The target was KdpE, the two-component KDP operon response regulator from Bacillota.

Target sequence: MKFNDLVIDLSQRSVILGGERVKLTPTEYDLLKILATNADKVITQRQLLQQVWGGHHSESESHYLRVYNSHLRKKLEEDPTRPKLIVTESGIGYRFVTPE

Starting antibody Fv, with heavy (HC) and light (LC) chains each numbered sequentially: VH: EVQLVESGGGLVKPGGSLRLSCAASGYTSDEDDIHWVRQAPGKGLEWIGYILLKSLSTHYNEKFKTRFTISVDKAKNSAYLQMNSLRAEDTAVYYCTRINMELFRYTYWGQGTLVTVSS VL: DIQMTQSPSSLSASVGDRVTITCRASEDVEGVLAWYQQKPGKVPKLLIYDADDLQTGVPSRFSGTGSGTDYTLTISSLQPEDVATYFCQQLFHLPLTFGQGTKLEIK

This is the structural model for those sequences.
Amino acid sequence: MKFNDLVIDLSQRSVILGGERVKLTPTEYDLLKILATNADKVITQRQLLQQVWGGHHSESESHYLRVYNSHLRKKLEEDPTRPKLIVTESGIGYRFVTPE
Amino acid sequence: EVQLVESGGGLVKPGGSLRLSCAASGYTSDEDDIHWVRQAPGKGLEWIGYILLKSLSTHYNEKFKTRFTISVDKAKNSAYLQMNSLRAEDTAVYYCTRINMELFRYTYWGQGTLVTVSS
Amino acid sequence: DIQMTQSPSSLSASVGDRVTITCRASEDVEGVLAWYQQKPGKVPKLLIYDADDLQTGVPSRFSGTGSGTDYTLTISSLQPEDVATYFCQQLFHLPLTFGQGTKLEIK
């Protein structure tokens, strides 16, 4: 998968940004994979929790989701405080935005 | 910049109730959490819980969950801590703090309000 | 609950010294760790978030490092105004928990 200078290799479970490898934890990679394979679609918090942690769950686990999205933004966004790649749809979930 | 001001502290007898307020000015993002933290005199810091402004979801330290309730009034840009069944060990300065857990985890602190639980 | 253990509990150092304070979590907190400064009679103030990011307006002599369970706050050249108690806090696991504090004094 390729999005401008971001390359996600599903077979090697590797991520390259601007030609350099980005180290992700297994959870960070799994989250990115789900978001990127559903690019431009809103994925709800409940759906992400189910696919990453395998449970129907409470606000406690939504805390982890918020933290892991913050980690991805810090590693992948040009400006993590003004994200353009991984966007929060407030009260609903997240969306991976394909670059123009 | 955010400015946080707590109020509603004071002297209360054991078993009593008290409601603390945290008014915010300047910064108005709905993406923030509002947390309550306390510090007993000469002691460390203890996290009570938080409320996520957008969804109104709450998360509590189990130690306080049955006695303390966090709420917000978005129209007044304020958060509240309702404290019931107060005990002497609840004597502390109570702070509200404001943080965005998703973007930039910087934390703003209020000035605190003293709660004294004594006969 | 995640226990946060700070070392040392207190220390004295001279102006200009390099000061190191450590914080150990009982489980991996994945870098979601803050450092706070509380001067005598004052409210806590954020110094470092996300283990190593300096808060705006904090002097550059403060820095943070660490990952997993082990985190460090460093003051490269101690100043008189740095007399305070320093706390770490993990924000990865609920309930959020603070270290017990490290009291820093000037000799």
């Amino acid at each position: 998968m390729k999005f401008n200078d971001l390359v996600i290799d599903l077979s090697q479970r590797s991520v390259i940004l601007g030609g350099e490898r980005v180290k992700l934890t297994p959870t960070e990679y799994d989250l990115l994979k789900i978001l990127a394979t559903n690019a431009d679609k809103v994925i709800t918090q409940r759906q992400l929790l189910q696919q990453v942690w395998g449970g129907h769950h409470s606000e406690s686990e939504s805390h982890y989701l918020r933290v892991y999205n913050s980690h991805l933004r810090k590693k992948l966004e040009e400006d993590p405080t003004r994200p353009k790649l991984i966007v929060t749809e407030s009260g609903i979930g997240y969306r991976f935005v394909t670059p123009e | 910049e955010v400015q946080l001001v707590e109020s509603g502290g004071g002297l209360v007898k054991p078993g009593g109730s008290l409601r603390l307020s945290c008014a915010a000015s300047g910064y108005t993002s709905d993406e923030d959490d509002i947390h309550w933290v306390r510090q007993a005199p000469g002691k460390g810091l203890e996290w009570i819980g938080y409320i996520l402004l957008k969804s109104l979801s709450t998360h509590y330290n189990e130690k306080f969950k049955t006695r303390f309730t966090i709420s917000v009034d978005k129209a007044k840009n304020s958060a509240y801590l309702q404290m019931n069944s107060l005990r002497a060990e609840d004597t502390a300065v109570y702070y509200c703090t404001r943080i965005n857990m998703e973007l930039f985890r910087y934390t703003y602190w209020g000035q605190g309000t003293l709660v004294t639980v004594s006969s | 609950d995640i226990q946060m253990t700070q070392s040392p509990s207190s220390l004295s150092a001279s102006v200009g010294d390099r000061v190191t304070i450590t914080c150990r979590a009982s489980e991996d907190v994945e870098g979601v760790l803050a450092w706070y400064q509380q001067k005598p009679g004052k409210v806590p103030k954020l110094l470092i978030y996300d283990a190593d990011d300096l808060q705006t307006g904090v002097p550059s002599r403060f820095s943070g490092t660490g990952s997993g369970t082990d985190y460090t706050l460093t003051i490269s050249s101690l100043q008189p105004e740095d007399v305070a108690t320093y706390f770490c806090q993990q924000l990865f696991h609920l309930p959020l928990t603070f270290g017990q504090g490290t009291k820093l004094e000037i000799k």

All structures and binding outcomes here were predicted computationally, and none was measured.

## Mutant 1

The starting design, the first reference, received HC D33R and HC F104Y. The aspartate had formed a salt bridge with target R66, and the phenylalanine had rested against target T81. Predicted binding was far weaker. The mutant could not be placed reliably, so its contacts were unknown, although repulsion between the two arginines was a plausible cause.

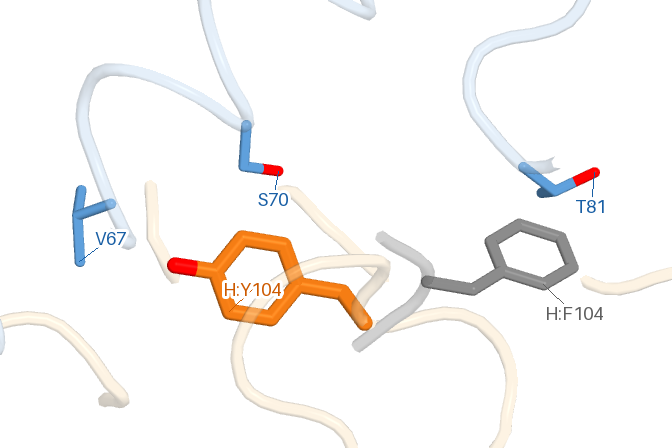
HC F104Y near target V67, S70 and T81, with the old side chain gray, the new one orange and target residues blue. These views use one predicted model apiece and draw its polar contacts as dashes; the discussion ignores those that don't recur across predictions.

## Mutant 2

HC K54Y replaced a lysine lying against target S90, and HC N100L an asparagine with no consistent partner. The result was a predicted gain, and this mutant became the reference. The tyrosine hydrogen-bonded to target Q45 and covered target G91, although packing was lost between HC M101 and target R66 and between LC E30 and target Y68. A flat ring suits the exposed backbone of a glycine, but either mutation could have been responsible.

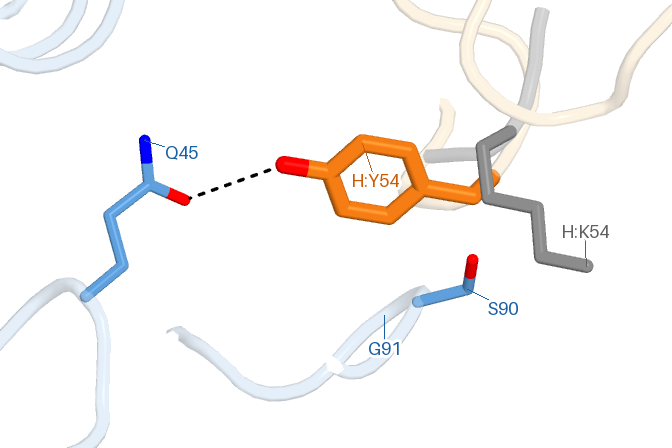
HC K54Y with target Q45, S90 and G91.

## Mutant 3

HC F104V was paired with LC L96I. In the new reference, the phenylalanine lay against target S70 and the leucine grazed target H63. Predicted binding weakened. The valine met target V67 instead, and the isoleucine made no lasting contact. The smaller valine may have covered the target helix less fully.

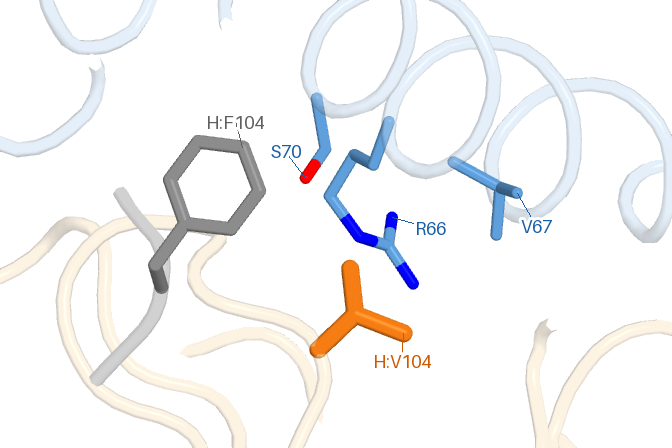
HC F104V with target R66, V67 and S70, the old binder superimposed on the new pose.

## Mutant 4

HC D33H and HC Y50W changed two partners of target R66, a salt-bridging aspartate and a hydrogen-bonding tyrosine. A large predicted loss followed. The histidine merely leaned on the arginine, and the tryptophan lay against target E59. New contacts from HC S57 to target E59 and LC L94 to target S60 apparently could not replace the polar bonds to the arginine.

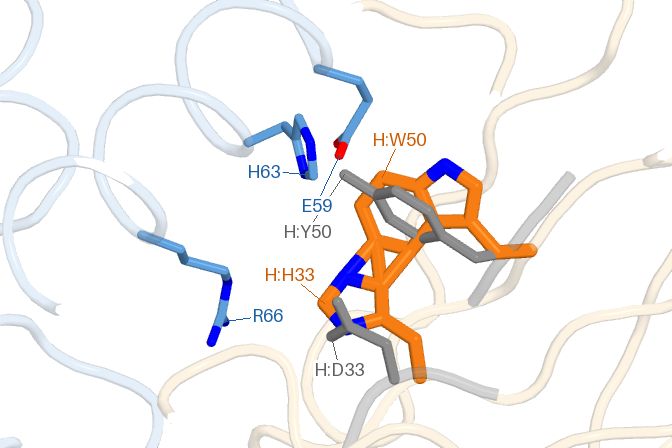
HC Y50W and HC D33H with target E59, H63 and R66.

## Mutant 5

HC L103F and HC F104V altered neighbors that had touched target T81 and S70, respectively. Predicted binding was weaker than for the reference. The new phenylalanine kept the contact with target T81, while the valine again went to target V67. A ring at HC 103 seemingly could not substitute for one at HC 104.

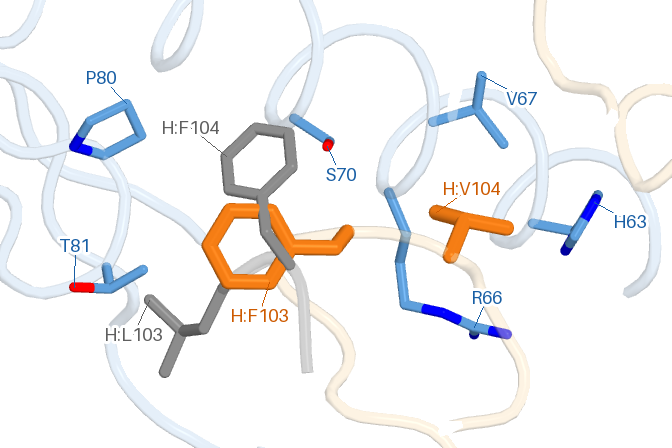
HC F104V and HC L103F near target V67, S70 and T81, the old binder overlaid on the new pose.

## Mutant 6

The same partners of target T81 and S70 were changed by HC L103E and HC F104I. This brought a predicted loss. The binder shifted, with the glutamate just reaching target R66 and the isoleucine lying across target R66, V67 and S70. HC M101 met target T88, but polar bonds from HC Y50, HC E102 and LC D50 to target R66, Y94 and K74, respectively, disappeared. Their loss probably outweighed the added packing.

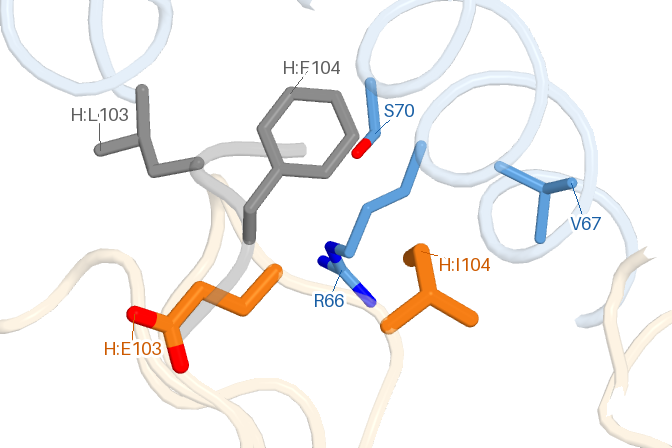
HC F104I and HC L103E with target R66, V67 and S70, the old binder overlaid on the new pose.

## Mutant 7

HC Y50I replaced a hydrogen-bond partner of target R66, and LC L94G a side chain resting on target H63. The predicted loss was large. No dependable arrangement emerged to explain it, though isoleucine lacks the bonding hydroxyl and glycine has no side chain to pack.

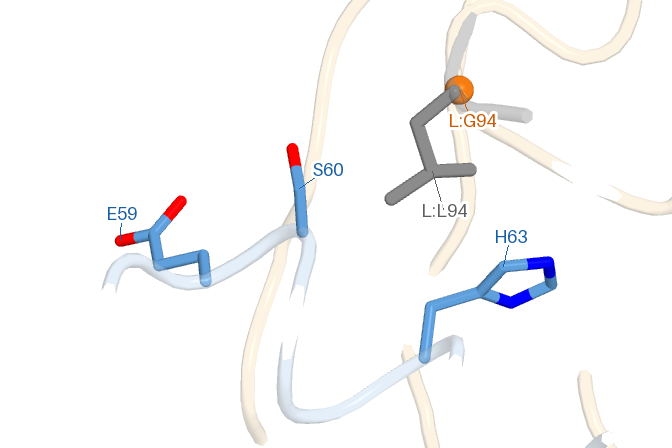
LC L94G with target E59, S60 and H63, the mutant superimposed on the reference pose.

## Mutant 8

HC Y54N was combined with LC L96V. The tyrosine had engaged target Q45 and G91, and the leucine had brushed target H63. Predicted binding fell. The asparagine only skimmed target S90 and G91, and the valine had no regular partner. HC M101 regained target R66, but hydrogen bonds from HC E102 to target Y94 and LC F92 to target H63 vanished. This suggested, without isolating, a useful role for the tyrosine.

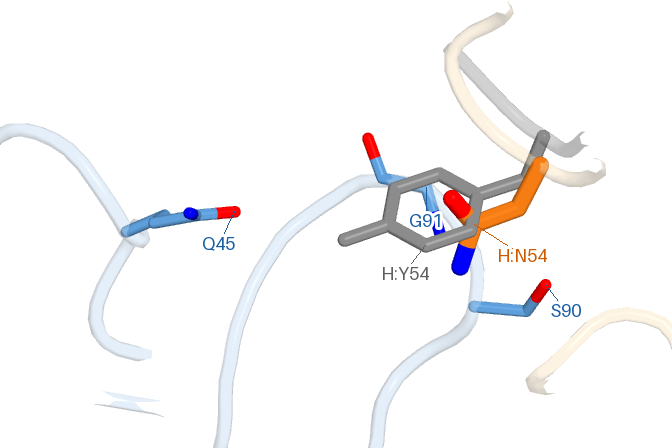
HC Y54N with target Q45, S90 and G91.

## Mutant 9

HC L52D changed a leucine lying against target R66, and HC H59R a histidine that touched and hydrogen-bonded target E59. The pair gave a predicted loss. The aspartate formed a salt bridge with target R66, which HC M101 also met, but the new arginine only grazed target S60. HC Y54 and LC E30 lost hydrogen bonds to target Q45 and Y68. The added charge pair apparently did not repay these losses.

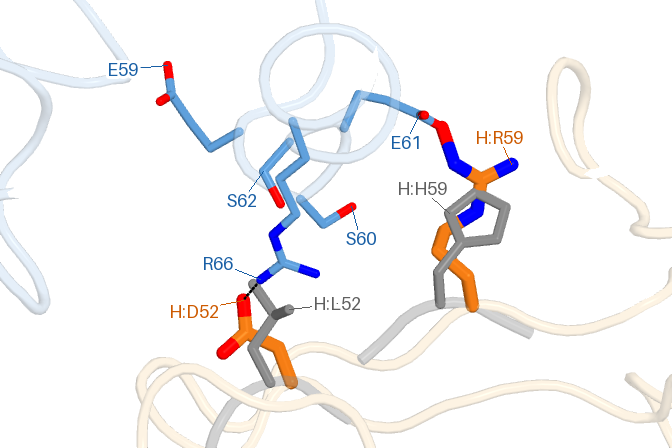
HC H59R and HC L52D near target E59, S60 and R66.

## Mutant 10

HC E31K and LC D52F replaced acidic residues, the first against target T88 and the second at the edge of target K74. Predicted binding was much weaker. The complex was too uncertain for contacts to be read, but a more positive binder might have suited this arginine- and lysine-bearing surface poorly.

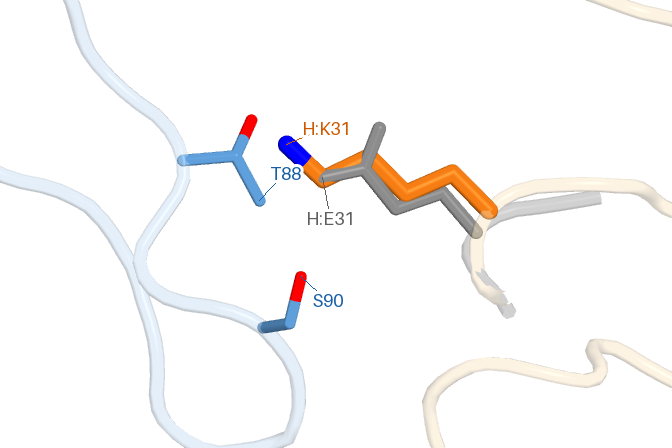
HC E31K with target T88 and S90, the mutant overlaid on the reference pose.

## Mutant 11

LC D52E and LC D53Y changed aspartates near target K74, which the first had brushed and the second held in a salt bridge. The mutant showed a predicted loss. The glutamate found no stable partner, the tyrosine lay along the lysine, and HC M101 met target R66. A neutral ring was probably a poor exchange for a complementary charge.

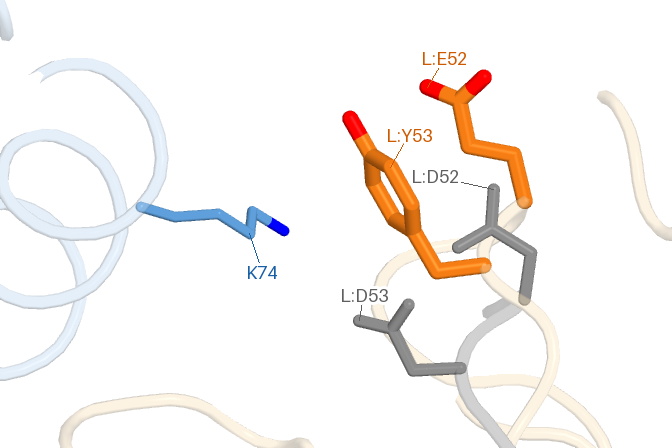
LC D53Y and LC D52E with target K74.

## Mutant 12

HC F104G removed the ring beside target S70, while LC D52N neutralized a marginal neighbor of target K74. Weaker predicted binding resulted. The glycine backbone hydrogen-bonded to target S70, and the asparagine made no persistent contact. Lost bulk, a more flexible loop or reduced charge attraction could each have contributed.

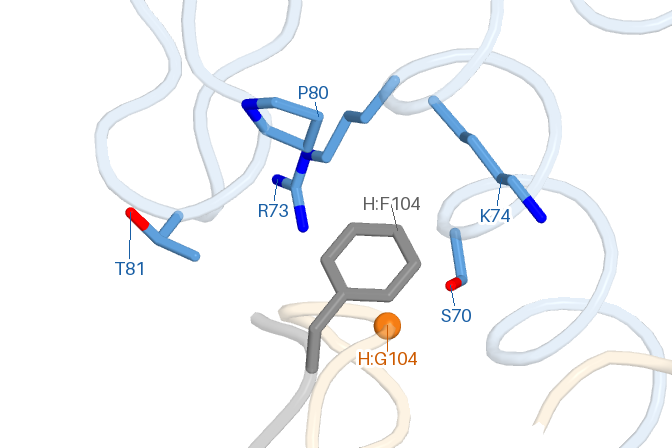
HC F104G near target S70, R73, K74 and T81.

## Mutant 13

HC L103E and HC F104N put polar residues where hydrophobic ones had met target T81 and S70. Predicted binding dropped sharply. The glutamate had no consistent partner, and the asparagine only skimmed target H63, V67 and S70. HC E31 gained target S90, but HC Y50 lost its bond to target R66 and LC F92 its packing against target Y64. The loop probably needed hydrophobic bulk to seat itself, consistent with the smaller loss when isoleucine accompanied the same glutamate.

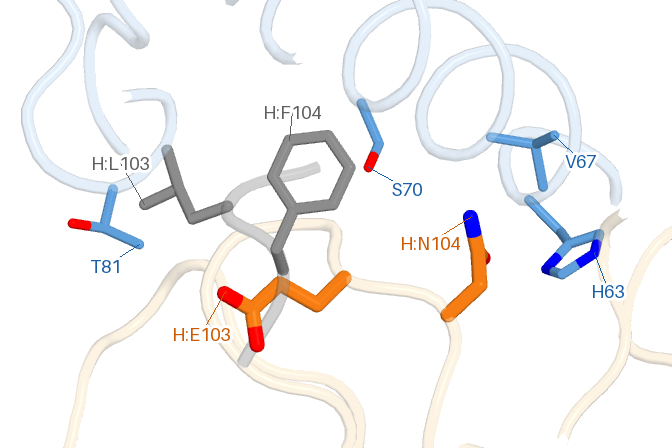
HC F104N and HC L103E with target H63, V67, S70 and T81, the old binder overlaid on the new pose.

## Mutant 14

HC Y50Q and LC L91G altered a tyrosine hydrogen-bonded to target R66 and a leucine whose backbone bonded to target H63. There was a predicted loss. Glycine preserved the backbone bond, but the glutamine scarcely reached the arginine, and HC F104 left target S70. Glutamine may have been too short and flexible to stand in for tyrosine.

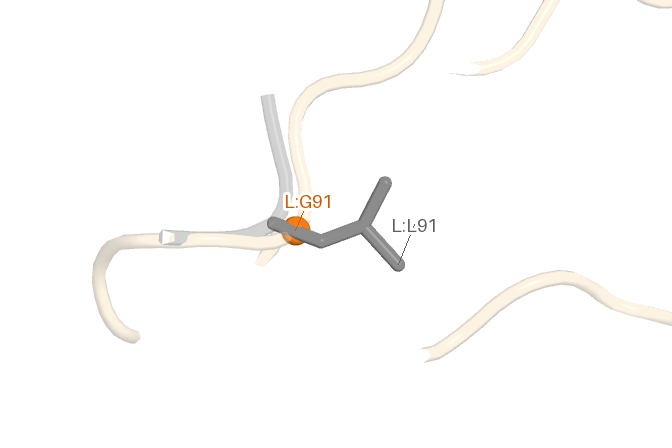
LC L91G, with no target residue near enough to be drawn.

## Mutant 15

HC F104I replaced the ring against target S70, and LC D53Y a salt-bridge partner of target K74. Predicted binding proved weaker. The isoleucine touched target V67 and the tyrosine target K74, while HC M101 and LC V32 gained contacts with target R66 and H71. The missing salt bridge was a likely cost, as was the approach of LC E30 to the like-charged target E28.

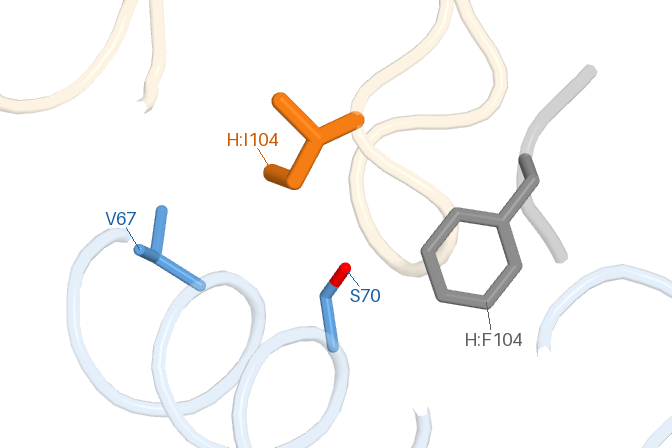
HC F104I with target V67 and S70, the old binder overlaid on the new pose.

## Mutant 16

HC H59Y was paired with HC M101N. The histidine had touched and hydrogen-bonded target E59, and the methionine had grazed target H63 and S70. Predicted binding was stronger, and both mutations were kept. The tyrosine lay against target E59 without the hydrogen bond, and the asparagine just reached target T81. These contacts did not explain the gain.

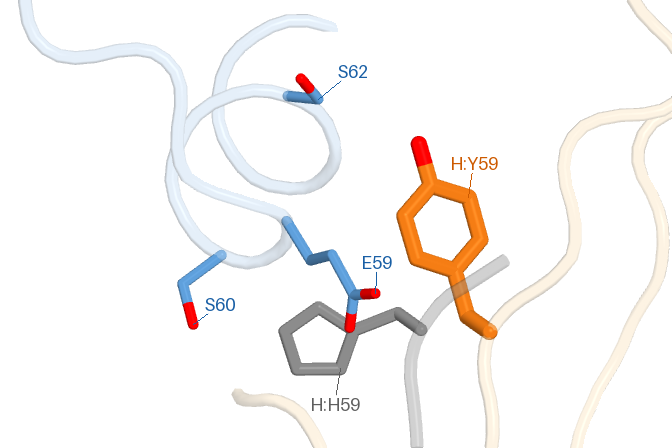
HC H59Y with target E59, S60 and S62.

## What the predictions favored

Mutant 16 was the best design, carrying HC K54Y, H59Y, N100L and M101N. Its predicted binding was far stronger than that of the starting design, and its interface was modeled with moderate confidence.

Final sequence: VH: EVQLVESGGGLVKPGGSLRLSCAASGYTSDEDDIHWVRQAPGKGLEWIGYILLYSLSTYYNEKFKTRFTISVDKAKNSAYLQMNSLRAEDTAVYYCTRILNELFRYTYWGQGTLVTVSS VL: DIQMTQSPSSLSASVGDRVTITCRASEDVEGVLAWYQQKPGKVPKLLIYDADDLQTGVPSRFSGTGSGTDYTLTISSLQPEDVATYFCQQLFHLPLTFGQGTKLEIK

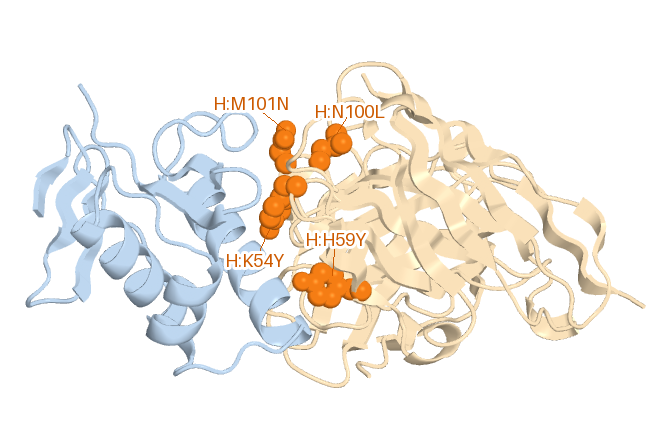
The final complex, with the target pale blue, the binder pale orange and side chains changed from the start as orange spheres.

Because mutations came in pairs, preferences at single positions remained inferences. The predictions favored keeping acidic side chains opposite the target's basic ones: HC D33 at target R66, HC E102 at target R66 and R73, and LC D50 and D53 at target K74. Target R66 also received a hydrogen bond from HC Y50 and nonpolar packing from HC L52.

Around these charges, the favored design kept hydrophobic bulk, with HC F104 along target H63, R66, V67 and S70, HC L103 on target T81, and LC L94 on target H63. The rings of LC F92 and H93, never varied, lay against target Y64. Tyrosines suited HC 54, over target S90 and G91, and HC 59, beside target E59.

The predictions disfavored pairs that put a positive charge at HC 31 or 33, replaced HC Y50, removed the charge of LC D53, or made HC F104 smaller or more polar.